A binder at this site has to cover exposed aromatic and other nonpolar side chains while accommodating the histidines and charged groups among them, on a surface made mostly of strands. The target is a bacterial VOC family protein, and the binder is a nanobody. Nothing here is measured: structures and binding effects alike are computational predictions.

Target: MGDAIGTVGAVVINVADYEAEKAFWGAFLGTGILREFPGICWFEPQHEGGVCVALQQSDAPGDTGGRVHLDTGVADIAEARARIEELGGSHVEDHEIMGFRWAIMADPEGNRFCIASGEG

Starting nanobody: EVQLVESGGGLVQPGGSLRLSCAASGSTISDYFNAWYRQAPGKGRELVAGIGRRGSTDYADSVKGRFTISRDNAKNTLYLQMNSLRPEDTAVYYCAFGFYKFGGGVEFAYWGQGTLVTVSS

Folding the sequences together gives this model.
């Protein structure tokens, strides 16, 4: 068993009707809102140390970024990317602002997920 | 109703110092990426300094070593300490608060009214 490349922090669901979906997931999860901005929220994890469910409003959920994706934290973007590619994943794009770095990756089947480092 | 109000601008000689403040209401400052932007006459708006939610900072190359961004969470206030000011630092300075959207990057959705800094001998 080797070191993990990353840790899942959130499961992000892209939604068209943000308020209706927020009401649904709030009721299903039974938790409050950890953090919210216009068109995006994170629910409190159900357990200490658990992952957050997050909702993000999108005009076209299910397009290129997929309807559901994992948001993960890694220690170093370049190192994580190299290890992901060794496992058969691929790189989609890089982003950076103010020391917060993230990249969009894909698994071998093309399912996209985020890796983030720094502020994350 | 997030509101940002800048203060501390003014006229200063080259080599002088100013401290800008941005008082926030309707939000908790540390929930956001916080930034100072500036706009010189006839030019576009440029990022000067930023501070992330966990406190990491970054600066435009033109101001590194001279400007320091900081925040006081108890006062819900963002600061920009500007030292060794130069005429090219003359601009209207704006504070801005942003948040990350997955796949969309950081969106700076909230802006102050700006405060004028004039560096002139």

Numbering runs sequentially along each chain, not by an antibody scheme. Every edit is to the binder, and each mutant is made from and compared with the current lead, initially the starting nanobody.

## Mutant 1

Q: Should serine in place of Phe99, in CDR3, count as a gain of binding?

A: Yes, a gain is predicted, and the edit is kept. Phenylalanine lies against target Phe37, Pro38 and Ile40; serine retains only Phe37. Meanwhile, binder Asp31 meets target Arg35, and binder Tyr32 and Arg54 form hydrogen bonds to the target backbone. Removing bulk may let the neighboring loops settle.

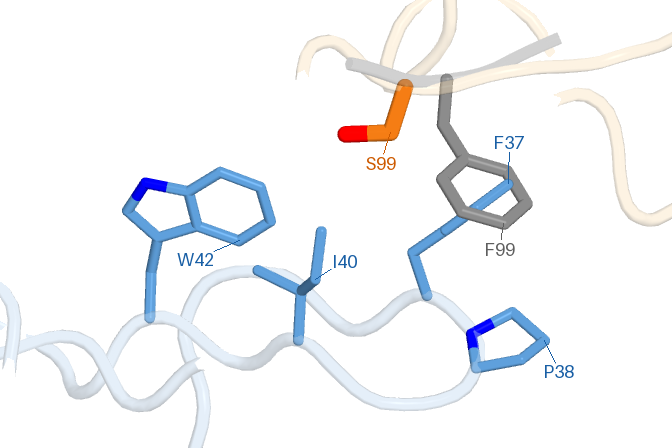
Serine in place of Phe99 near target Phe37, Pro38, Ile40 and Trp42, with the old side chain gray, the new one orange and target residues blue. Only one of the repeated predictions is pictured each time, with dashes for its possible hydrogen bonds; the discussion ignores those that don't recur across predictions.

## Mutant 2

Q: Do glycine in place of Asp31 (CDR1) and glutamine in place of Phe102 (CDR3) make a better or a worse binder?

A: A far worse one is predicted, with no reliable pose. In the lead, Asp31 touches target Arg35, while Phe102 nestles among target residues including Val12, Ile40, Trp42 and His69. Polar glutamine probably suits that largely nonpolar pocket poorly, though either edit could be responsible.

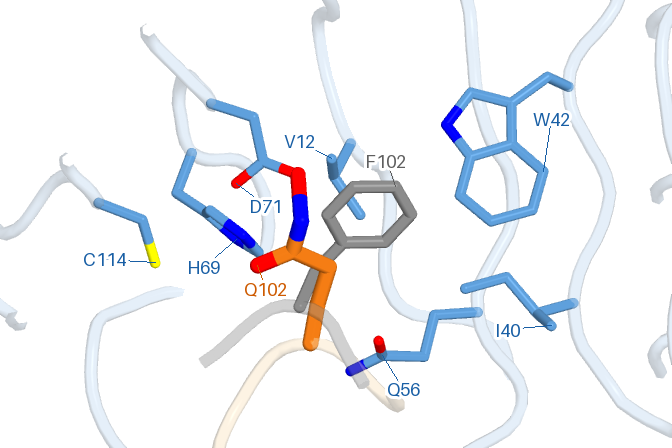
Glutamine in place of Phe102, with target Val12, Ile40, Trp42, Gln56 and His69.

## Mutant 3

Q: Would ordering tryptophan in place of Tyr110, in CDR3, give me a better binder?

A: Yes, by prediction, and it becomes the current lead. Both rings rest on target Phe37 and Pro38. The partners are unchanged, but the broader indole may cover this nonpolar patch more fully.

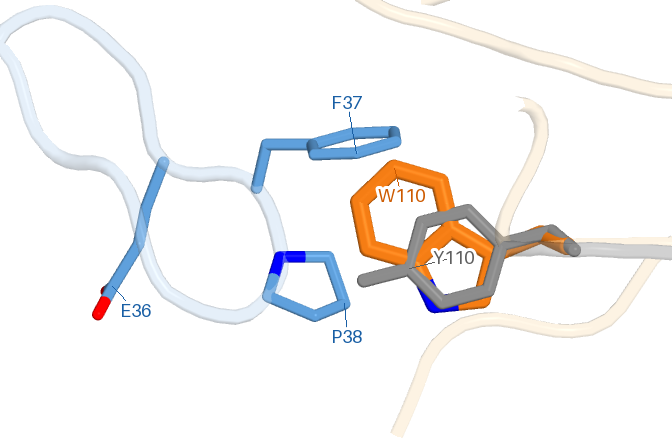
Tryptophan in place of Tyr110, with target Glu36, Phe37 and Pro38.

## Mutant 4

Q: How does serine in place of Gly103, in CDR3, change affinity?

A: Predicted affinity stays about the same, so the lead stands. Glycine grazes target Glu93 and Ile104; serine grazes Gln56 and Glu93. Binder Arg53 gains contact with target Arg35, while binder Gly55 loses its backbone hydrogen bond to target Glu119. A small side chain seems tolerated here.

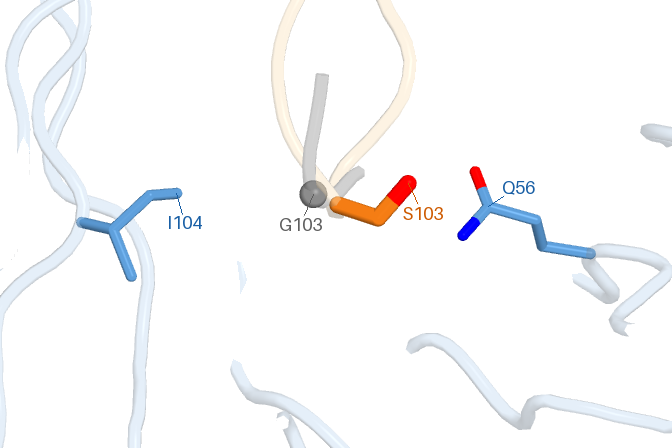
Serine in place of Gly103, with target Gln56 and Ile104.

## Mutant 5

Q: Would asparagine in place of Arg53 and lysine in place of Arg54, both in CDR2, outcompete the current lead?

A: No, this mutant is expected to lose. Both arginines hydrogen-bond through the backbone to target Glu119. Asparagine makes no lasting contact, lysine only brushes the target, and binder Gly55 and Ser56 also lose their bonds to Glu119. Removing the like charge near target Arg35 apparently fails to compensate for loosening CDR2.

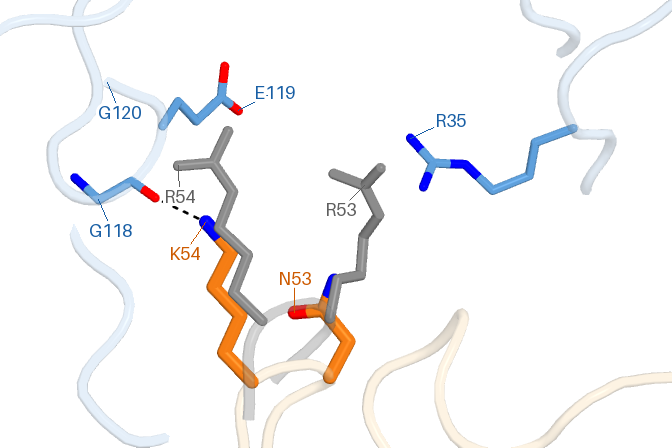
Asparagine in place of Arg53 and lysine in place of Arg54, with target Arg35, Gly118, Glu119 and Gly120.

## Mutant 6

Q: Do tyrosine in place of Phe33 (CDR1) and leucine in place of Gly52 (CDR2) gain binding?

A: No, a loss is predicted. Position 33 trades target Met98, Phe100 and Gly120 for Ile97. Leucine reaches target Met98, but binder Gly55 and Ser56 lose their backbone bonds to target Glu119. Added bulk may displace CDR2, though the edits cannot be judged separately.

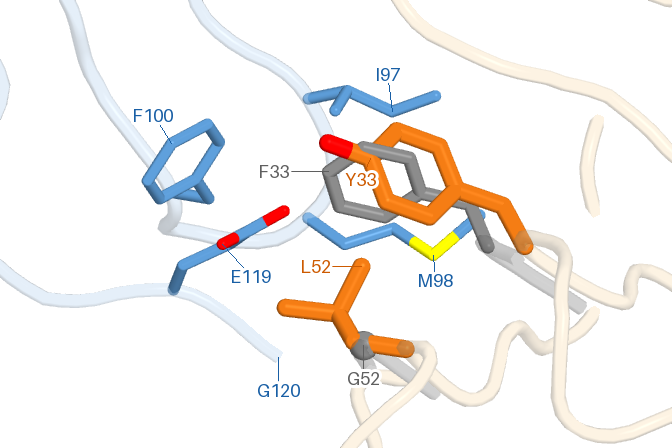
Tyrosine in place of Phe33 and leucine in place of Gly52, with target Ile97, Met98, Phe100 and Glu119.

## Mutant 7

Q: Is the binder better or worse with asparagine in place of Asp58, in CDR2?

A: Worse, as modelled. Both side chains touch target Met98, but the hydrogen bond moves from the backbone of target Gly99 to that of Met98, and binder Gly55 loses its bond to target Glu119. The carboxylate may position CDR2 better than a neutral amide does.

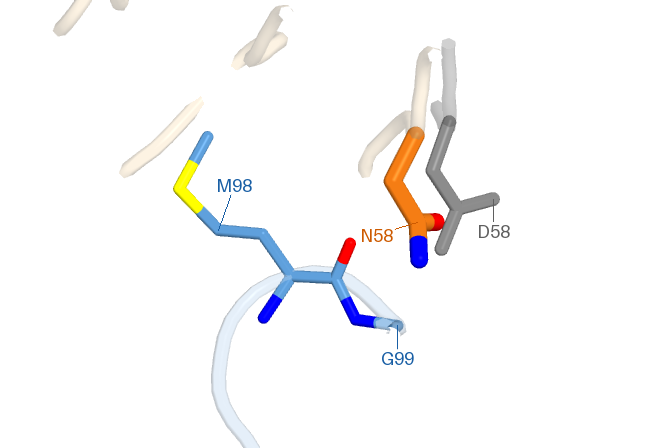
Asparagine in place of Asp58, with target Met98 and Gly99.

## Mutant 8

Q: Would ordering phenylalanine in place of Ser99, in CDR3, improve on what I have?

A: No, this reversal is predicted to bind worse. The ring adds target Trp42 to serine's contact with Phe37, but binder Lys101 loses target Ile40. As in the first mutant, the smaller residue seems to leave its neighbors better placed.

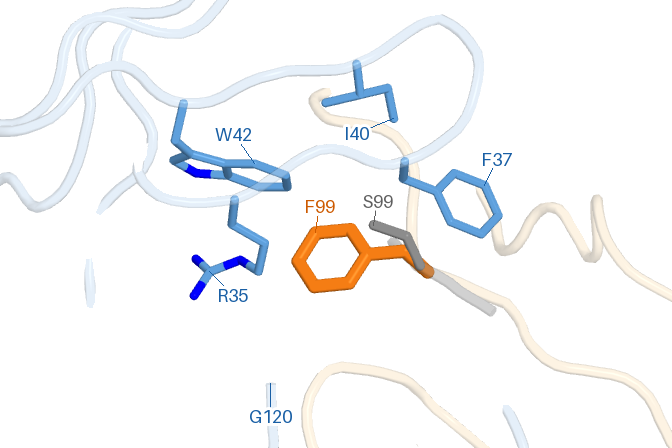
Phenylalanine in place of Ser99, with target Phe37, Ile40 and Trp42.

## Mutant 9

Q: How do arginine in place of Ser56 (CDR2) and serine in place of Gly104 (CDR3) change affinity?

A: They raise predicted affinity greatly, and both are carried forward. Arginine gives up serine's hydrogen bonds to target Glu119 but lies against both Phe100 and Glu119, suiting a long, positively charged side chain. Position 104 still only skims target His95, yet binder Tyr100 now packs against and hydrogen-bonds to that histidine, and binder Lys101 reaches target Phe37. Neither edit can be credited alone.

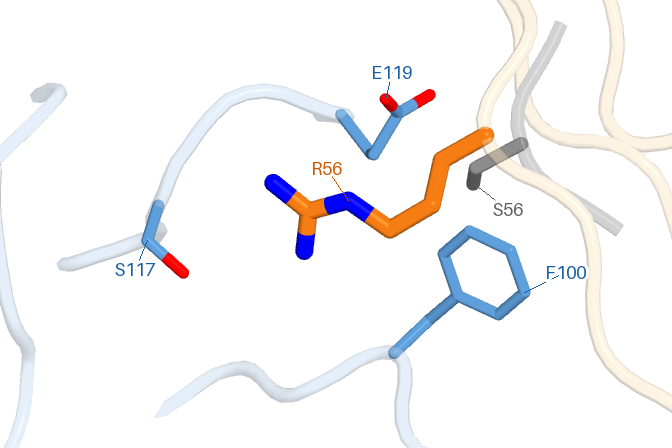
Arginine in place of Ser56, with target Phe100, Ser117 and Glu119.

## Mutant 10

Q: Would isoleucine in place of Phe33 (CDR1) with phenylalanine in place of Gly52 (CDR2) outcompete the current lead?

A: No, it is expected to lose badly. Position 33 leaves target Ile97 and Phe100, and the new ring at 52 takes them over, along with Met98 and Glu119. Binder Arg53 and Arg54 lose their backbone bonds to target Glu119, and binder Tyr100 its bond to target His95. Relocating the ring seems to unsettle both CDR2 and CDR3.

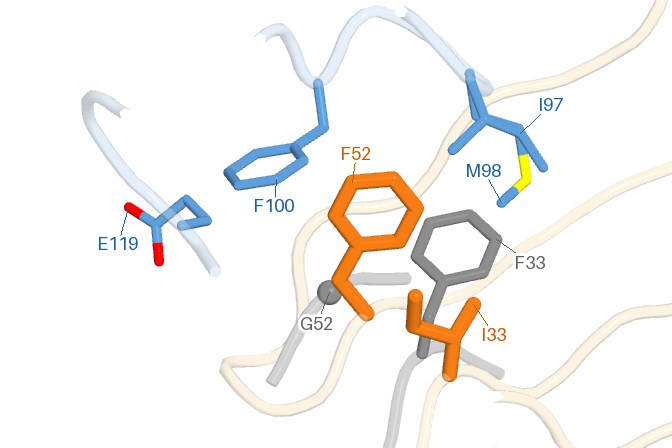
Isoleucine in place of Phe33 and phenylalanine in place of Gly52, with target Ile97, Met98, Phe100 and Glu119.

## Mutant 11

Q: Is valine in place of Gly105, in CDR3, a gain-of-binding edit?

A: No, a large loss is predicted. Glycine just grazes target His95, and valine adds only a slight touch on Trp102. Binder Tyr100 loses target His95, and binder Lys101 loses target Phe37. The loop may need glycine's small size or backbone freedom.

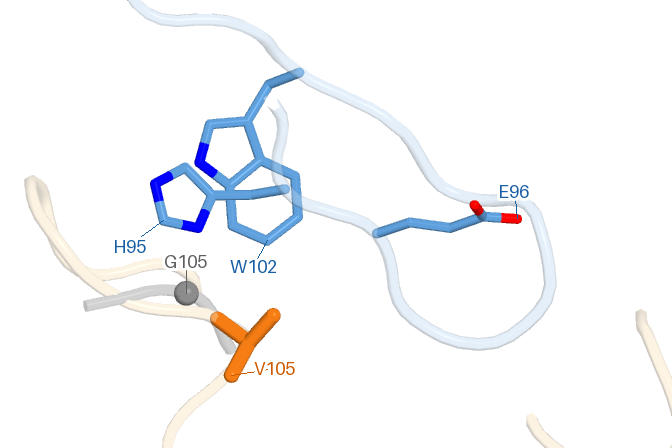
Valine in place of Gly105, with target His95, Glu96 and Trp102.

## Mutant 12

Q: Do tyrosine in place of Arg53 (CDR2) and leucine in place of Phe102 (CDR3) make the binder better or worse?

A: Far worse, by prediction. Tyrosine keeps the backbone bond to target Glu119 but loses the bond to Gly120. Leucine retains target Gln56, His69, Ile104 and Cys114 but misses Arg112 and Phe113, and binder Tyr100 loses its bond to target His95. Leucine may underfill the pocket, though tyrosine could share the blame.

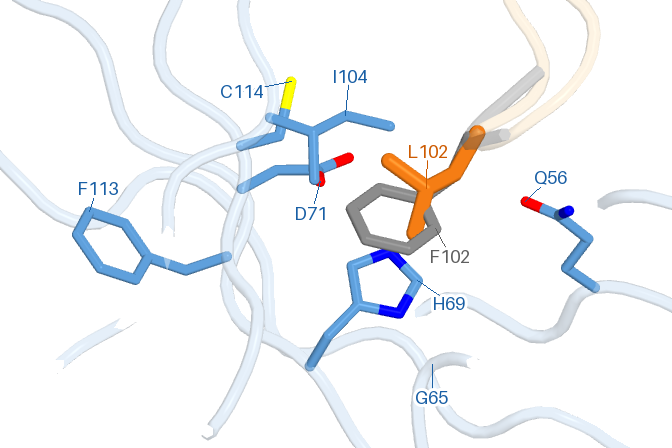
Leucine in place of Phe102, with target Gln56, His69, Ile104, Phe113 and Cys114.

## Mutant 13

Q: Would ordering alanine in place of Gly52, in CDR2, get me a better binder?

A: No, the prediction is for an equivalent one, and glycine stays. Alanine firms up glycine's faint contact with target Phe100, which binder Asp58 also reaches, while binder Arg53 and Arg54 lose their backbone bonds to target Glu119. These changes may roughly cancel.

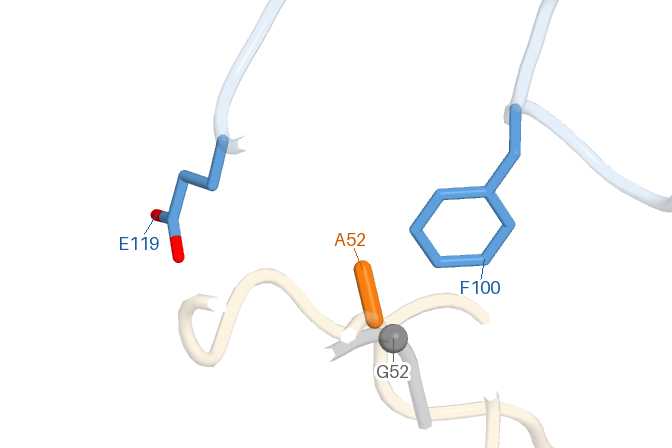
Alanine in place of Gly52, with target Phe100 and Glu119.

## Mutant 14

Q: What does serine in place of Gly105, in CDR3, do to affinity?

A: Computed affinity falls sharply. Like valine, serine only brushes target His95 and Trp102, and the same contacts of binder Tyr100 and Lys101 vanish, although binder Glu107 gains target Phe37. With even a small polar residue disfavored, the loop's shape probably depends on glycine.

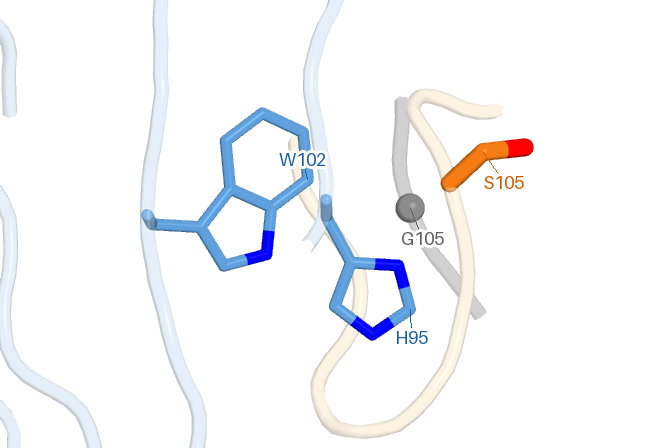
Serine in place of Gly105, with target His95 and Trp102.

## Mutant 15

Q: Would isoleucine in place of Tyr59, in CDR2, outcompete the current lead?

A: Plausibly not; they are modelled as evenly matched, and the lead stands. Either residue makes only glancing contact with target Met98, suggesting that this position contributes little.

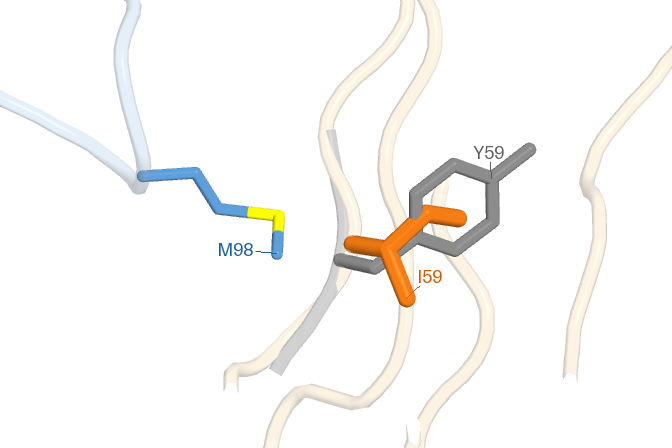
Isoleucine in place of Tyr59, with target Met98.

## Mutant 16

Q: Should tryptophan in place of Phe33, in CDR1, count as a gain of binding?

A: No, it brings a large predicted loss. Tryptophan keeps target Ile97 and Phe100 and adds Trp102, while binder Lys101 loses target Ile40. Crowding is possible, but these contacts do not explain so large a drop.

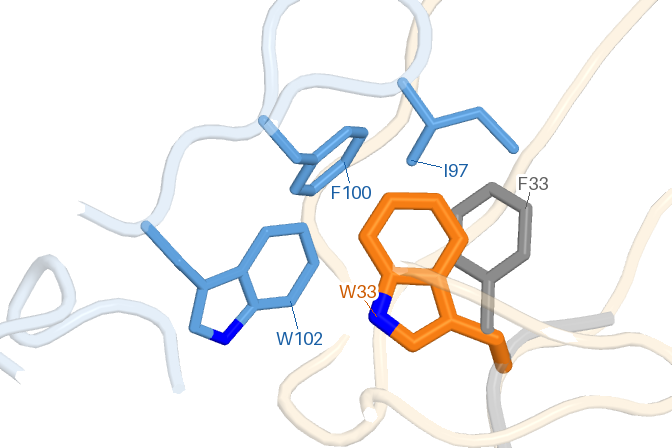
Tryptophan in place of Phe33, with target Ile97, Phe100 and Trp102.

## Mutant 17

Q: Do serine in place of Gly98 and asparagine in place of Gly103, both in CDR3, give a better or a worse binder?

A: A far worse one is predicted, and its placement on the target is uncertain. In the lead, Gly98 skims target Phe37, and Gly103 skims target Glu93, His95 and Ile104. New side chains may distort the loop. Serine is tolerated at 103 in an earlier lead, so asparagine's size or the edit at 98 could be the cause.

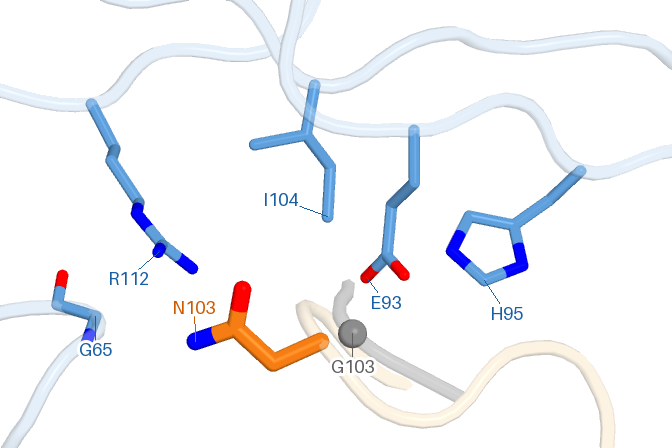
Asparagine in place of Gly103, with target Glu93, His95, Ile104 and Arg112.

## What the target wants

The best design is mutant 9, which carries Arg56, Ser99, Ser104 and Trp110. It is predicted to bind far better than the starting nanobody, with a confidently modelled interface.

Final nanobody: EVQLVESGGGLVQPGGSLRLSCAASGSTISDYFNAWYRQAPGKGRELVAGIGRRGRTDYADSVKGRFTISRDNAKNTLYLQMNSLRPEDTAVYYCAFGSYKFGSGVEFAWWGQGTLVTVSS

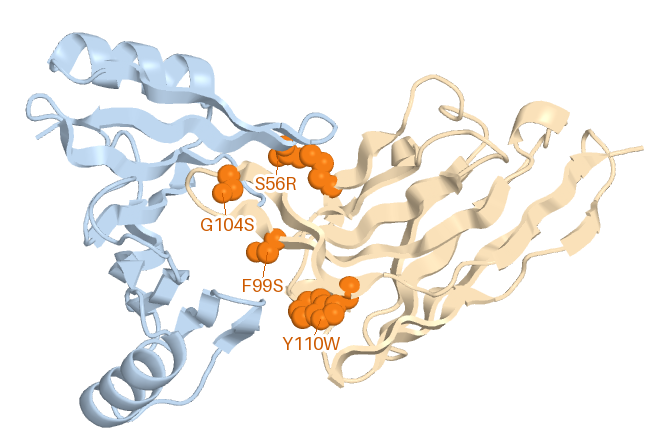
The final complex, with the target pale blue, the binder pale orange and side chains that differ from the start as orange spheres.

The predictions favor aromatic rings of the right size on the binder: Phe33 on target Ile97 and Phe100, Trp110 on target Phe37 and Pro38, and Tyr100 hydrogen-bonded to target His95. They also point to keeping binder Phe102 among target His69, Ile104 and Phe113, although it is only ever replaced alongside another edit.

In CDR2, they favor aspartate at 58, beside target Met98, and arginines at 53, 54 and 56 along the target loop around Glu119, with the evidence for the arginines coming from paired edits. In CDR3, they favor a small residue at 99, glycine at 105 and, together with Arg56, serine at 104.

They argue against tryptophan at binder position 33, bulk at 52 combined with a change at 33, and edits that pull binder Tyr100 away from target His95. A side chain that touches more of this target can still lower predicted binding, apparently by displacing its neighbors.